# Tuning a minibinder against an anti-sigma factor antagonist

The target, a bacterial anti-sigma factor antagonist: MQNKNEVTLKKQGSVVIFNIQGDITSFSEPFLNQAYKEANDQGTEKILLNLEEGAYINSGGIAVLIQILAQTKKNNQQISITGLSEHFKKIFNMVGITKFADIHNDVESAIAVMSK

The starting binder, 94 residues long: GLEEKIKKAKKLEAEIKKHLDTEIDVVLPIMAHIQTQVLKLSKKEKRSEKEKAIWDLMVEILRIKVKRYRKEIKNSNKYNKELFKMVEDYLKKL

Predicted starting complex, target first:
């Protein structure tokens, strides 16, 4: 149970929200991949990654997030991220992740944009 | 006035240092991790469709970062040229 994530899925309209609790590291890979598989198997077209506020994200965790982004790109799924600190928003932009996922300040603003 | 220009230059210098510190201490280690993942996947004889997609996106992210570094170097060279021109103009007035 130590160093594990809890990922719960919530459908809100056409968007499937991944509520991700805990730090995001390389150990997050099986939990995030399982959540993605469940959403993808259900024909999901729109995914929101809702990260826990204040969660720690290391380089391995960023690599895991990129794995999810790669799968969404392959499957033509829209993906957005919320719950990032201003520090991590800057880091994600500097790495180039923001070219492949929209960043939003909160779940409600993300849903509004994603739902049109 | 001159005091305002000095204050603005010091603020710009501090912002540049903070950006470079973030690049070196945080971003470059992330890029190194991505490169390691790309290298590991490149050495496999068989890759799944998922692994191919991951490879493709990680390579694209690396390429985007290289393009950004090229732009930063070009902009730095432009700044140096502008500074040289300012000094040259000042010396001509003497």
């Amino acid at each position: 149970m130590q160093n594990k994530n809890e990922v719960t899925l919530k459908k809100q309209g056409s968007v499937v929200i991944f509520n991700i609790q805990g730090d995001i590291t390389s150990f997050s890979e099986p939990f995030l991949n399982q959540a993605y598989k469940e959403a993808n198997d259900q024909g999901t077209e729109k995914i929101l990654l809702n990260l826990e506020e204040g969660a720690y994200i290391n380089s391995g965790g960023i690599a895991v997030l990129i794995q999810i982004l790669a799968q969404t790109k392959k499957n033509n799924q829209q993906i957005s991220i919320t719950g990032l600190s201003e520090h991590f928003k800057k880091i994600f932009n500097m790495v180039g992740i923001t070219k492949f996922a929209d960043i939003h300040n909160d779940v409600e603003s993300a849903i509004a944009v994603m739902s049109k | 006035g001159l005091e305002e220009k000095i204050k603005k230059a010091k603020k710009l210098e501090a912002e540049i240092k903070k950006h470079l510190d973030t690049e070196i201490d945080v971003v470059l280690p992330i890029m190194a991790h991505i490169q390691t993942q790309v290298l590991k996947l490149s050495k496999k004889e068989k890759r799944s469709e998922k692994e191919k997609a991951i490879w493709d996106l990680m390579v694209e992210i690396l390429r985007i970062k290289v393009k950004r570094y090229r732009k930063e170097i070009k902009n730095s060279n432009k700044y140096n040229k502008e500074l040289f021109k300012m000094v040259e103009d000042y010396l001509k007035k003497l």

The site is a largely helical patch of the target. Its hydrophobic residues include Ile62, Ile66, Leu69, Ile91, Met94, Val95 and Phe100, and among them lie small residues such as Ser59, Gly60, Ala63 and Ala70. Lys73, Lys74, Lys90 and Lys99 add positive charge. The starting binder meets this patch mainly with its second and third helices.

All structures and changes in binding here are computed, with nothing measured in the lab. Each mutant is made from the best design so far, called the template, and compared with it.

## 1. His19 and Asn77

Does changing the binder's His19 to Asn and Asn77 to Ser improve or worsen binding? Neither: the prediction looks neutral.

Both positions sit in loops. His19 rests against the target's Met94, whereas Asn19 makes a hydrogen bond to the target's Lys90, plausibly an even trade. Position 77 has no lasting contact with the target in either form. The starting design remains the template.

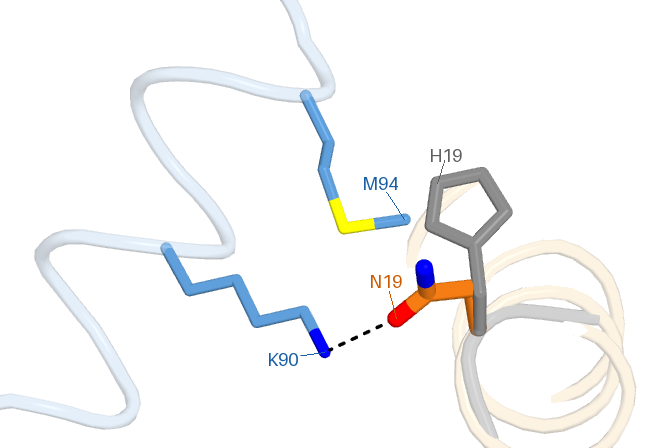
His19 to Asn near the target's Lys90 and Met94, with the old side chain in gray, the new one in orange and target residues in blue. Dashes in these pictures mark polar contacts in a single prediction; the text counts only contacts that most of the models share.

## 2. Pro29

Is Pro29 to Asn a gain, a loss or neutral? It is a predicted gain.

Both side chains, in the second helix, only graze the target's Ser59, so the changes lie elsewhere. The binder's Glu13 gains a hydrogen bond to Ser59, and its Lys65 settles against the target's Val95. Meanwhile His19 and Thr22 leave the target's Met94, and Met31 leaves Val95. Proline lacks the backbone NH that helical hydrogen bonding needs, so replacing it may let the helix seat differently. Asn29 joins the template.

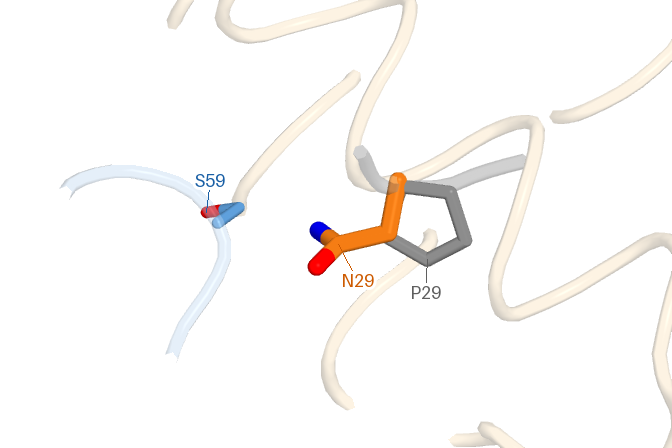
Pro29 to Asn beside the target's Ser59.

## 3. Ile54 and Ile64

Do Ile54 to Leu and Ile64 to Arg make the binder stick better? No, predicted binding is far worse.

Both lie in the third helix. Leu54 keeps the old contacts with the target's Gln67 and Ala70 and adds Ile66. Ile64 lies against the target's Lys99, and arginine there brings like charges together. The binder's Ala53 also loses the target's Ala70, and Ile61 loses Phe100. Repulsion is a plausible cause, but Leu54 could contribute too. The template is unchanged.

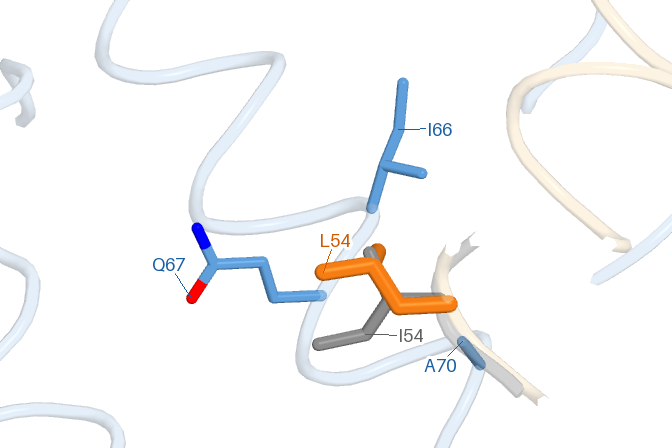
Ile54 to Leu with the target's Ile66, Gln67 and Ala70.

## 4. Glu23 and Met58

What happens if Glu23 becomes Gly and Met58 becomes Phe? Predicted binding decreases sharply.

Glu23, in the second helix, leans on the target's Met94, which glycine hardly reaches. In the third helix, Phe58 keeps methionine's contacts with the target's Ala63 and Ile66 and adds Gln67, while the binder's Ile34 loses Ile66. Glycine removes a side chain and tends to loosen helices, which may explain the drop, though this pair cannot establish it. Neither mutation is kept.

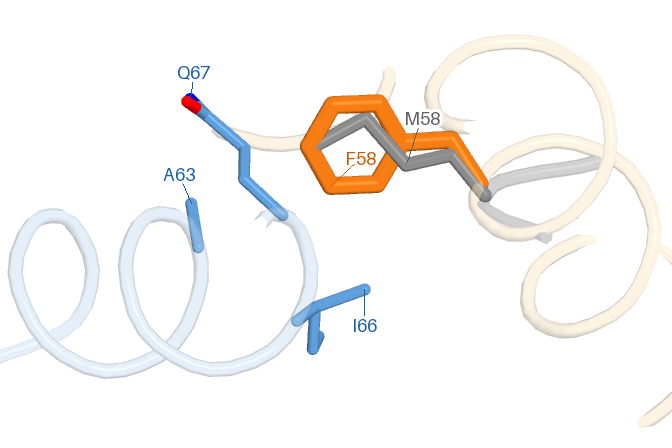
Met58 to Phe with the target's Ala63, Ile66 and Gln67.

## 5. His33 and Ile54

Would combining His33 to Thr with Ile54 to Leu improve on the template? No, it is a large predicted setback.

The mutant has no reliable modelled placement, so its contacts cannot be read. In the template, His33 of the second helix covers the target's Ser59 and Gly60, and the shorter threonine may be unable to do so. Leu54 has now appeared in two poor mutants, but never alone, so its role is uncertain. The template stays.

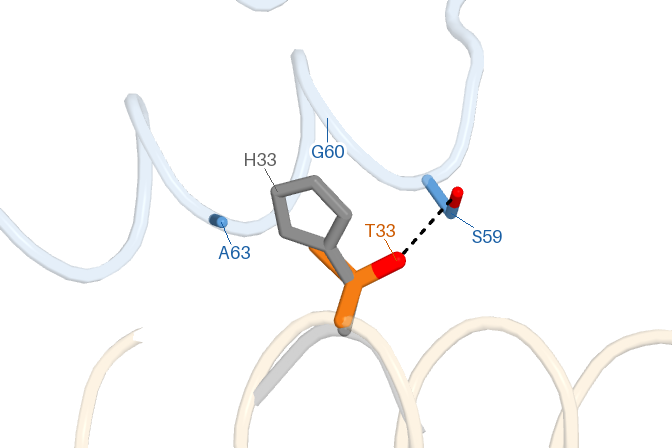
His33 to Thr with the target's Ser59, Gly60 and Ala63.

## 6. Ile61 and Ser76

Is the effect of Ile61 to Val with Ser76 to Ala positive, negative or null? The predicted effect is strongly negative.

Ile61, in the third helix, touches the target's Ile66 and Phe100. The mutant docks differently, with Val61 against the target's Ser59 and Ile62. Loop position 76 makes no steady contact either way. Valine may be too short to hold the original arrangement, although an indirect effect of Ala76 is possible. Both mutations are dropped.

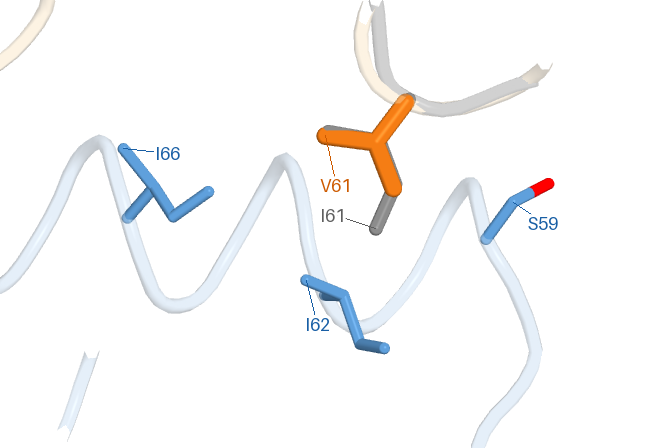
Ile61 to Val in superimposed designs, with the target's Ser59, Ile62 and Ile66.

## 7. Ile61

Does Ile61 to Leu alone improve or worsen binding? It worsens predicted binding by a wide margin.

Leu61 keeps the target's Ile66 and reaches Gly96, but loses Phe100. Leucine has isoleucine's size with its branch one carbon farther out, and in these surroundings that shape apparently fails to meet the aromatic ring. The template keeps Ile61.

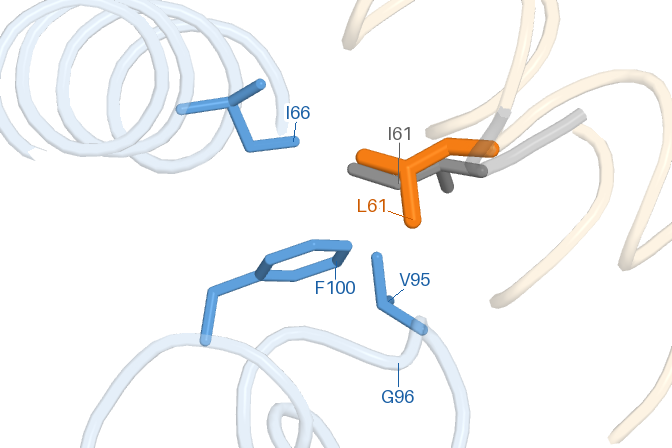
Ile61 to Leu among the target's Ile66, Val95, Gly96 and Phe100.

## 8. Gln37 and Leu57

Is Gln37 to Met with Leu57 to Ile a gain, a loss or neutral? It is a large predicted loss.

No dependable complex emerges. In the template, Gln37 of the second helix only brushes the target's Gln67, while Leu57 of the third nestles among the target's Ile66, Leu69, Ala70 and Phe100. That central position makes Ile57 the likelier cause, since branching near the backbone could spoil a close fit, but the mutations are not tested separately. Neither is kept.

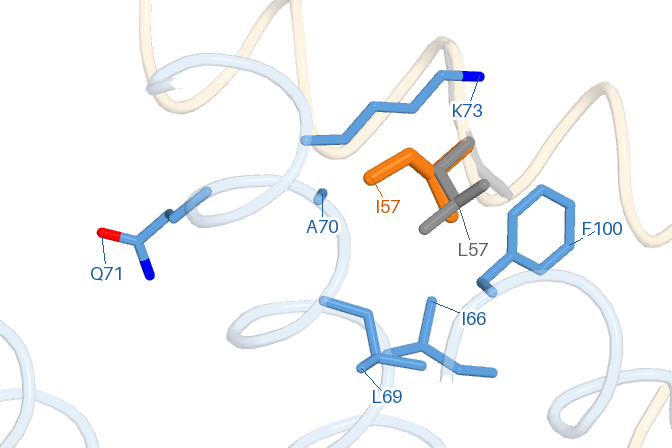
Leu57 to Ile in superimposed designs, with the target's Ile66, Leu69, Ala70 and Phe100.

## 9. Ile34 and Ile61

Do Ile34 to Ser and Ile61 to Leu together make the binder stick better? Yes, predicted binding improves.

Ile34, in the second helix, touches the target's Ile66, and serine gives up that contact. Leu61 now reaches the target's Ile66, Gly96 and Phe100 together. The binder's Lys65 moves its hydrogen bond from the backbone of the target's Met94 to that of Val95, and Arg68 gains bonds to the backbone of Asn93 and Met94.

Since Leu61 alone fares badly, Ser34 makes the difference in this pairing, perhaps by leaving room for the third helix to settle. Whether it would help without Leu61 is unknown. Both join the template.

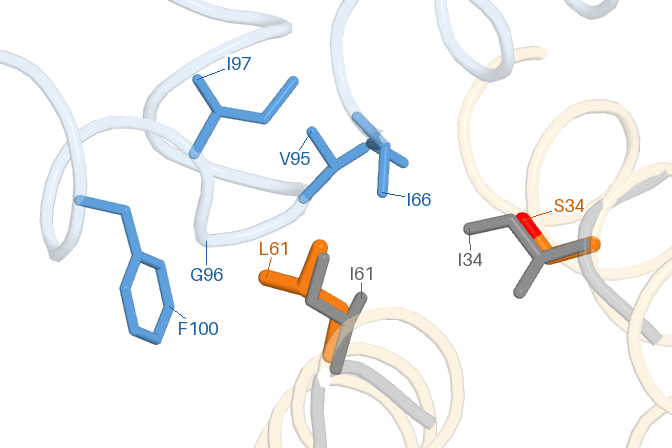
Ile61 to Leu and Ile34 to Ser, with the target's Ile66, Gly96 and Phe100.

## 10. Glu13 and Ile64

What happens if Glu13 becomes Gln and Ile64 becomes Met? Predicted binding falls steeply.

In the first helix, Gln13 loses glutamate's hydrogen bond to the target's Ser59, perhaps because a neutral amide is a weaker acceptor. Met64 still lies against the target's Lys99. The binder's Glu49 gains a salt bridge to the target's Lys74, but Glu60 loses Phe100 and Arg68 loses its bond to the Met94 backbone. Either mutation could be responsible, and the template stands.

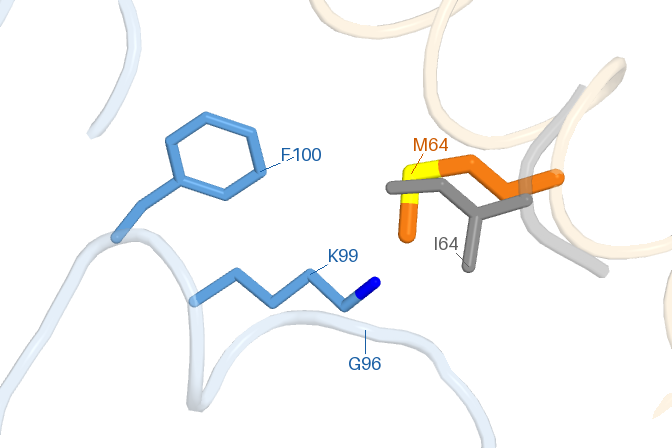
Ile64 to Met with the target's Gly96, Lys99 and Phe100.

## 11. Ile30

Would Ile30 to Val improve on the template? No, it is predicted to be a lateral change.

This second-helix position touches the target's Ser59, Ile62 and Val95 with either side chain. Valine keeps the branched, hydrophobic character, and the missing methyl group seems dispensable. Ile30 stays.

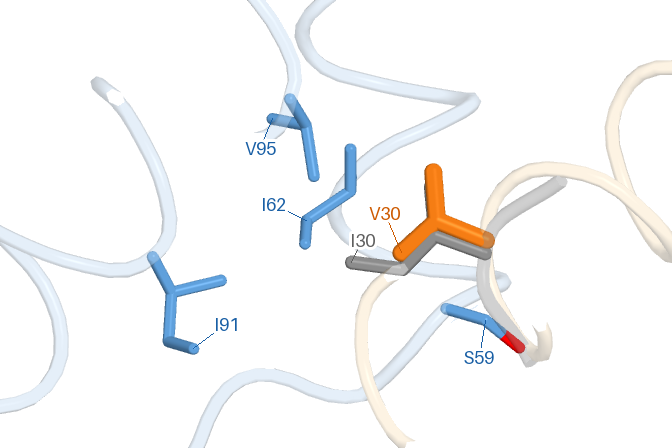
Ile30 to Val among the target's Ser59, Ile62, Ile91 and Val95.

## 12. Lys50

Is the effect of Lys50 to Met positive, negative or null? It is computed to be strongly negative.

Lys50, early in the third helix, lies against the target's Gln71. Methionine keeps that contact and adds the target's Lys74, while the binder's Ala53 loses Ala70. These small shifts do not explain so large a drop, though a charged tip may suit this polar edge better. Lys50 is retained.

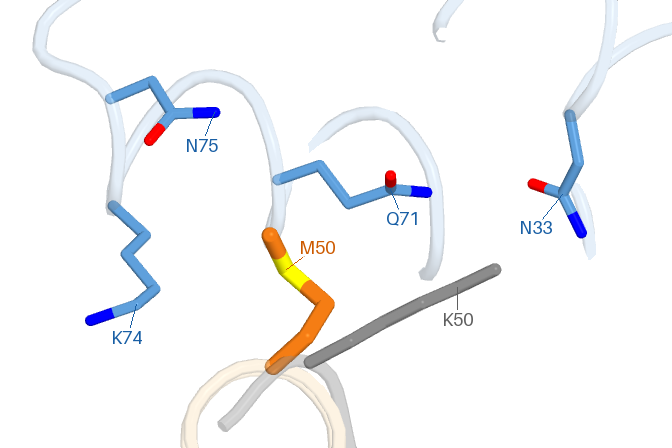
Lys50 to Met near the target's Gln71 and Lys74.

## 13. Asn29

Does Asn29 to Arg improve or worsen binding? It makes predicted binding much worse.

Like asparagine, arginine only skims the target's Ser59, so the contacts offer no explanation. The added positive charge may be unwelcome at a site bordered by lysines, but that is conjecture. Asn29 remains.

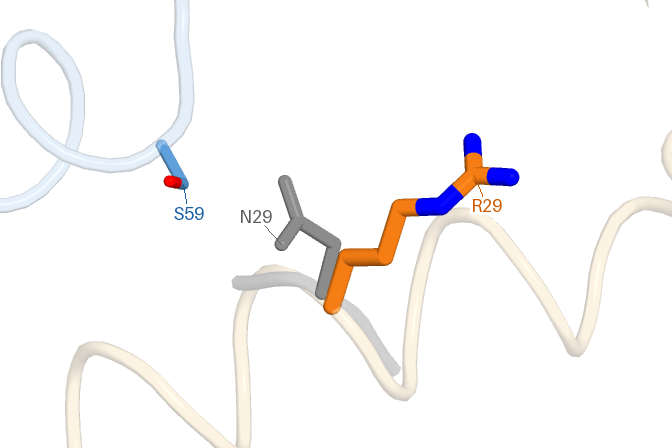
Asn29 to Arg beside the target's Ser59.

## 14. Lys50 and Ala53

Is Lys50 to Thr with Ala53 to Leu a gain, a loss or neutral? It is a predicted loss.

The binder adopts a different placement. Thr50 leaves the target's Gln71 and just brushes His87, while Leu53 has no steady contact. In the template, Ala53 of the third helix sits against the target's Ala70 and Lys74, where leucine may be too bulky. Losing Lys50 may also matter, as the methionine mutant suggests. Neither mutation is kept.

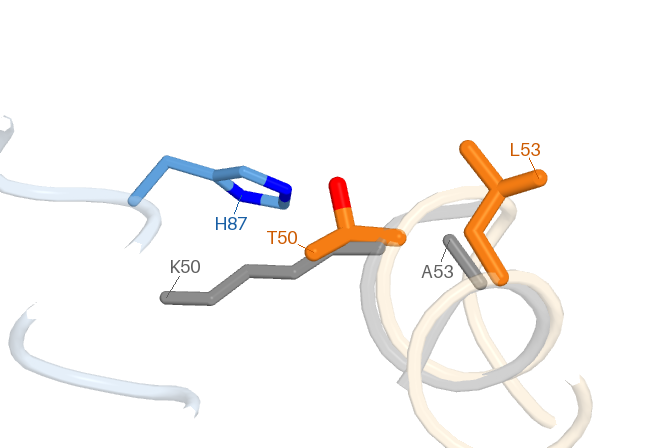
Lys50 to Thr and Ala53 to Leu in superimposed designs, with the target's His87.

## 15. Met58 and Lys65

Do Met58 to Phe and Lys65 to Gln make the binder stick better? Yes, the prediction improves.

Phe58 covers the target's Ala63 and Ile66, as methionine does. Farther along the third helix, Gln65 preserves lysine's packing against the target's Val95 and its hydrogen bond to that residue's backbone. The binder's Ala53 loses the target's Ala70.

The contacts alone do not explain the gain. A rigid ring may fill the space better, or glutamine may help by making the same bond without a positive charge. Phe58 is evidently acceptable here, so its earlier poor showing may reflect Gly23 or the older template. Both mutations are carried forward.

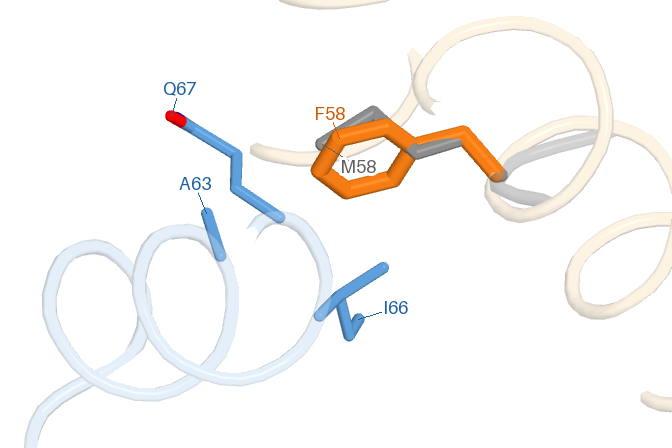
Met58 to Phe with the target's Ala63, Ile66 and Gln67.

## 16. Ile30 and Tyr69

What happens if Ile30 and Tyr69 both become Glu? Predicted binding drops heavily.

The mutant finds no trustworthy position on the target. In the template's arrangement, Glu30 would put a charge against the target's hydrophobic Ile62 and Val95. Tyr69, in the third helix, lies on the target's Met94 and hydrogen bonds to its backbone, and glutamate offers neither the ring nor the hydroxyl donor. Either change could be costly, and both are discarded.

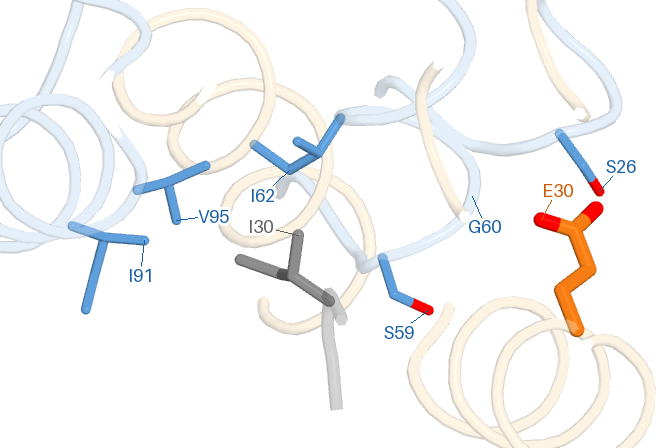
Ile30 to Glu in superimposed designs, with the target's Ser59, Ile62, Ile91 and Val95.

## 17. Val26 and Asn29

Would Val26 to Ile with Asn29 to Leu improve on the template? No, the predicted change is lateral.

In the second helix, Ile26 touches the target's Ile91 just as valine does. Leu29 makes fuller contact with the target's Ser59, but the binder's Ile30 loses that same residue, so the changes may cancel. The template is unchanged.

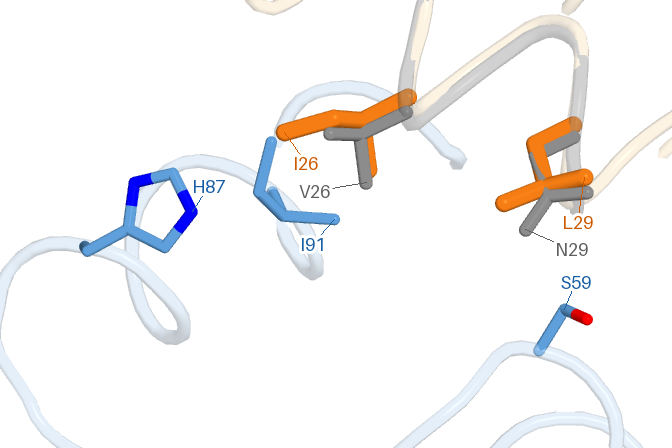
Val26 to Ile and Asn29 to Leu, with the target's Ser59, His87 and Ile91.

## What this target wants

The best design is mutant 15, which carries Pro29 to Asn, Ile34 to Ser, Met58 to Phe, Ile61 to Leu and Lys65 to Gln. Its modelled interface is confident, and it is predicted to bind far better than the start.

Its sequence: GLEEKIKKAKKLEAEIKKHLDTEIDVVLNIMAHSQTQVLKLSKKEKRSEKEKAIWDLFVELLRIQVKRYRKEIKNSNKYNKELFKMVEDYLKKL

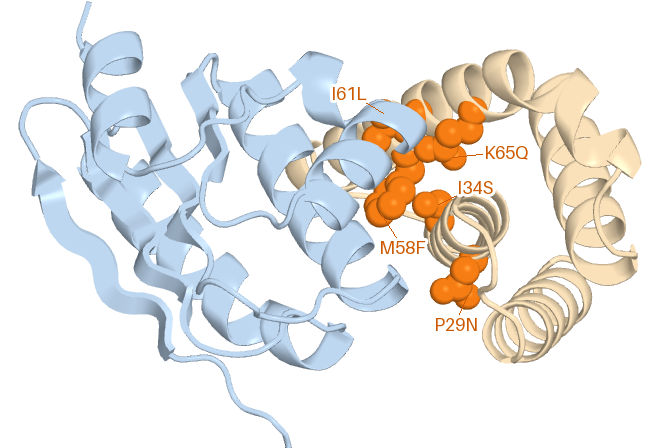
The final complex, with the target in pale blue, the binder in pale orange and the side chains that differ from the start as orange spheres.

The predictions favor a closely fitted hydrophobic center. The binder's Ile54, Leu57, Phe58 and Leu61 cover the target's surface from Ala63 to Ala70, with Leu57 and Leu61 also reaching Phe100. Shape and neighbors both matter, since Leu61 is favored with Ser34 but not with Ile34. On the second helix, Val26, Val27 and Ile30 supply branched hydrophobic side chains for the target's Ile62, Ile91 and Val95, and valine serves equally well at 30.

Around that center, the favored design makes specific polar contacts. The binder's Gln65, Arg68 and Tyr69 donate hydrogen bonds to the target's backbone from Asn93 to Val95. Glu13 bonds to the target's Ser59, Glu23 pairs with Lys90, and His33 covers Ser59 and Gly60.

The predictions favor keeping Lys50, and prefer asparagine at 29 to proline or arginine. On the weaker evidence of paired mutations, they also argue against glycine at 23, glutamate at 30 or 69, added bulk at 53, reshaping Ile54 or Leu57, shortening 33 or 61, and positive charge at 64 beside the target's Lys99.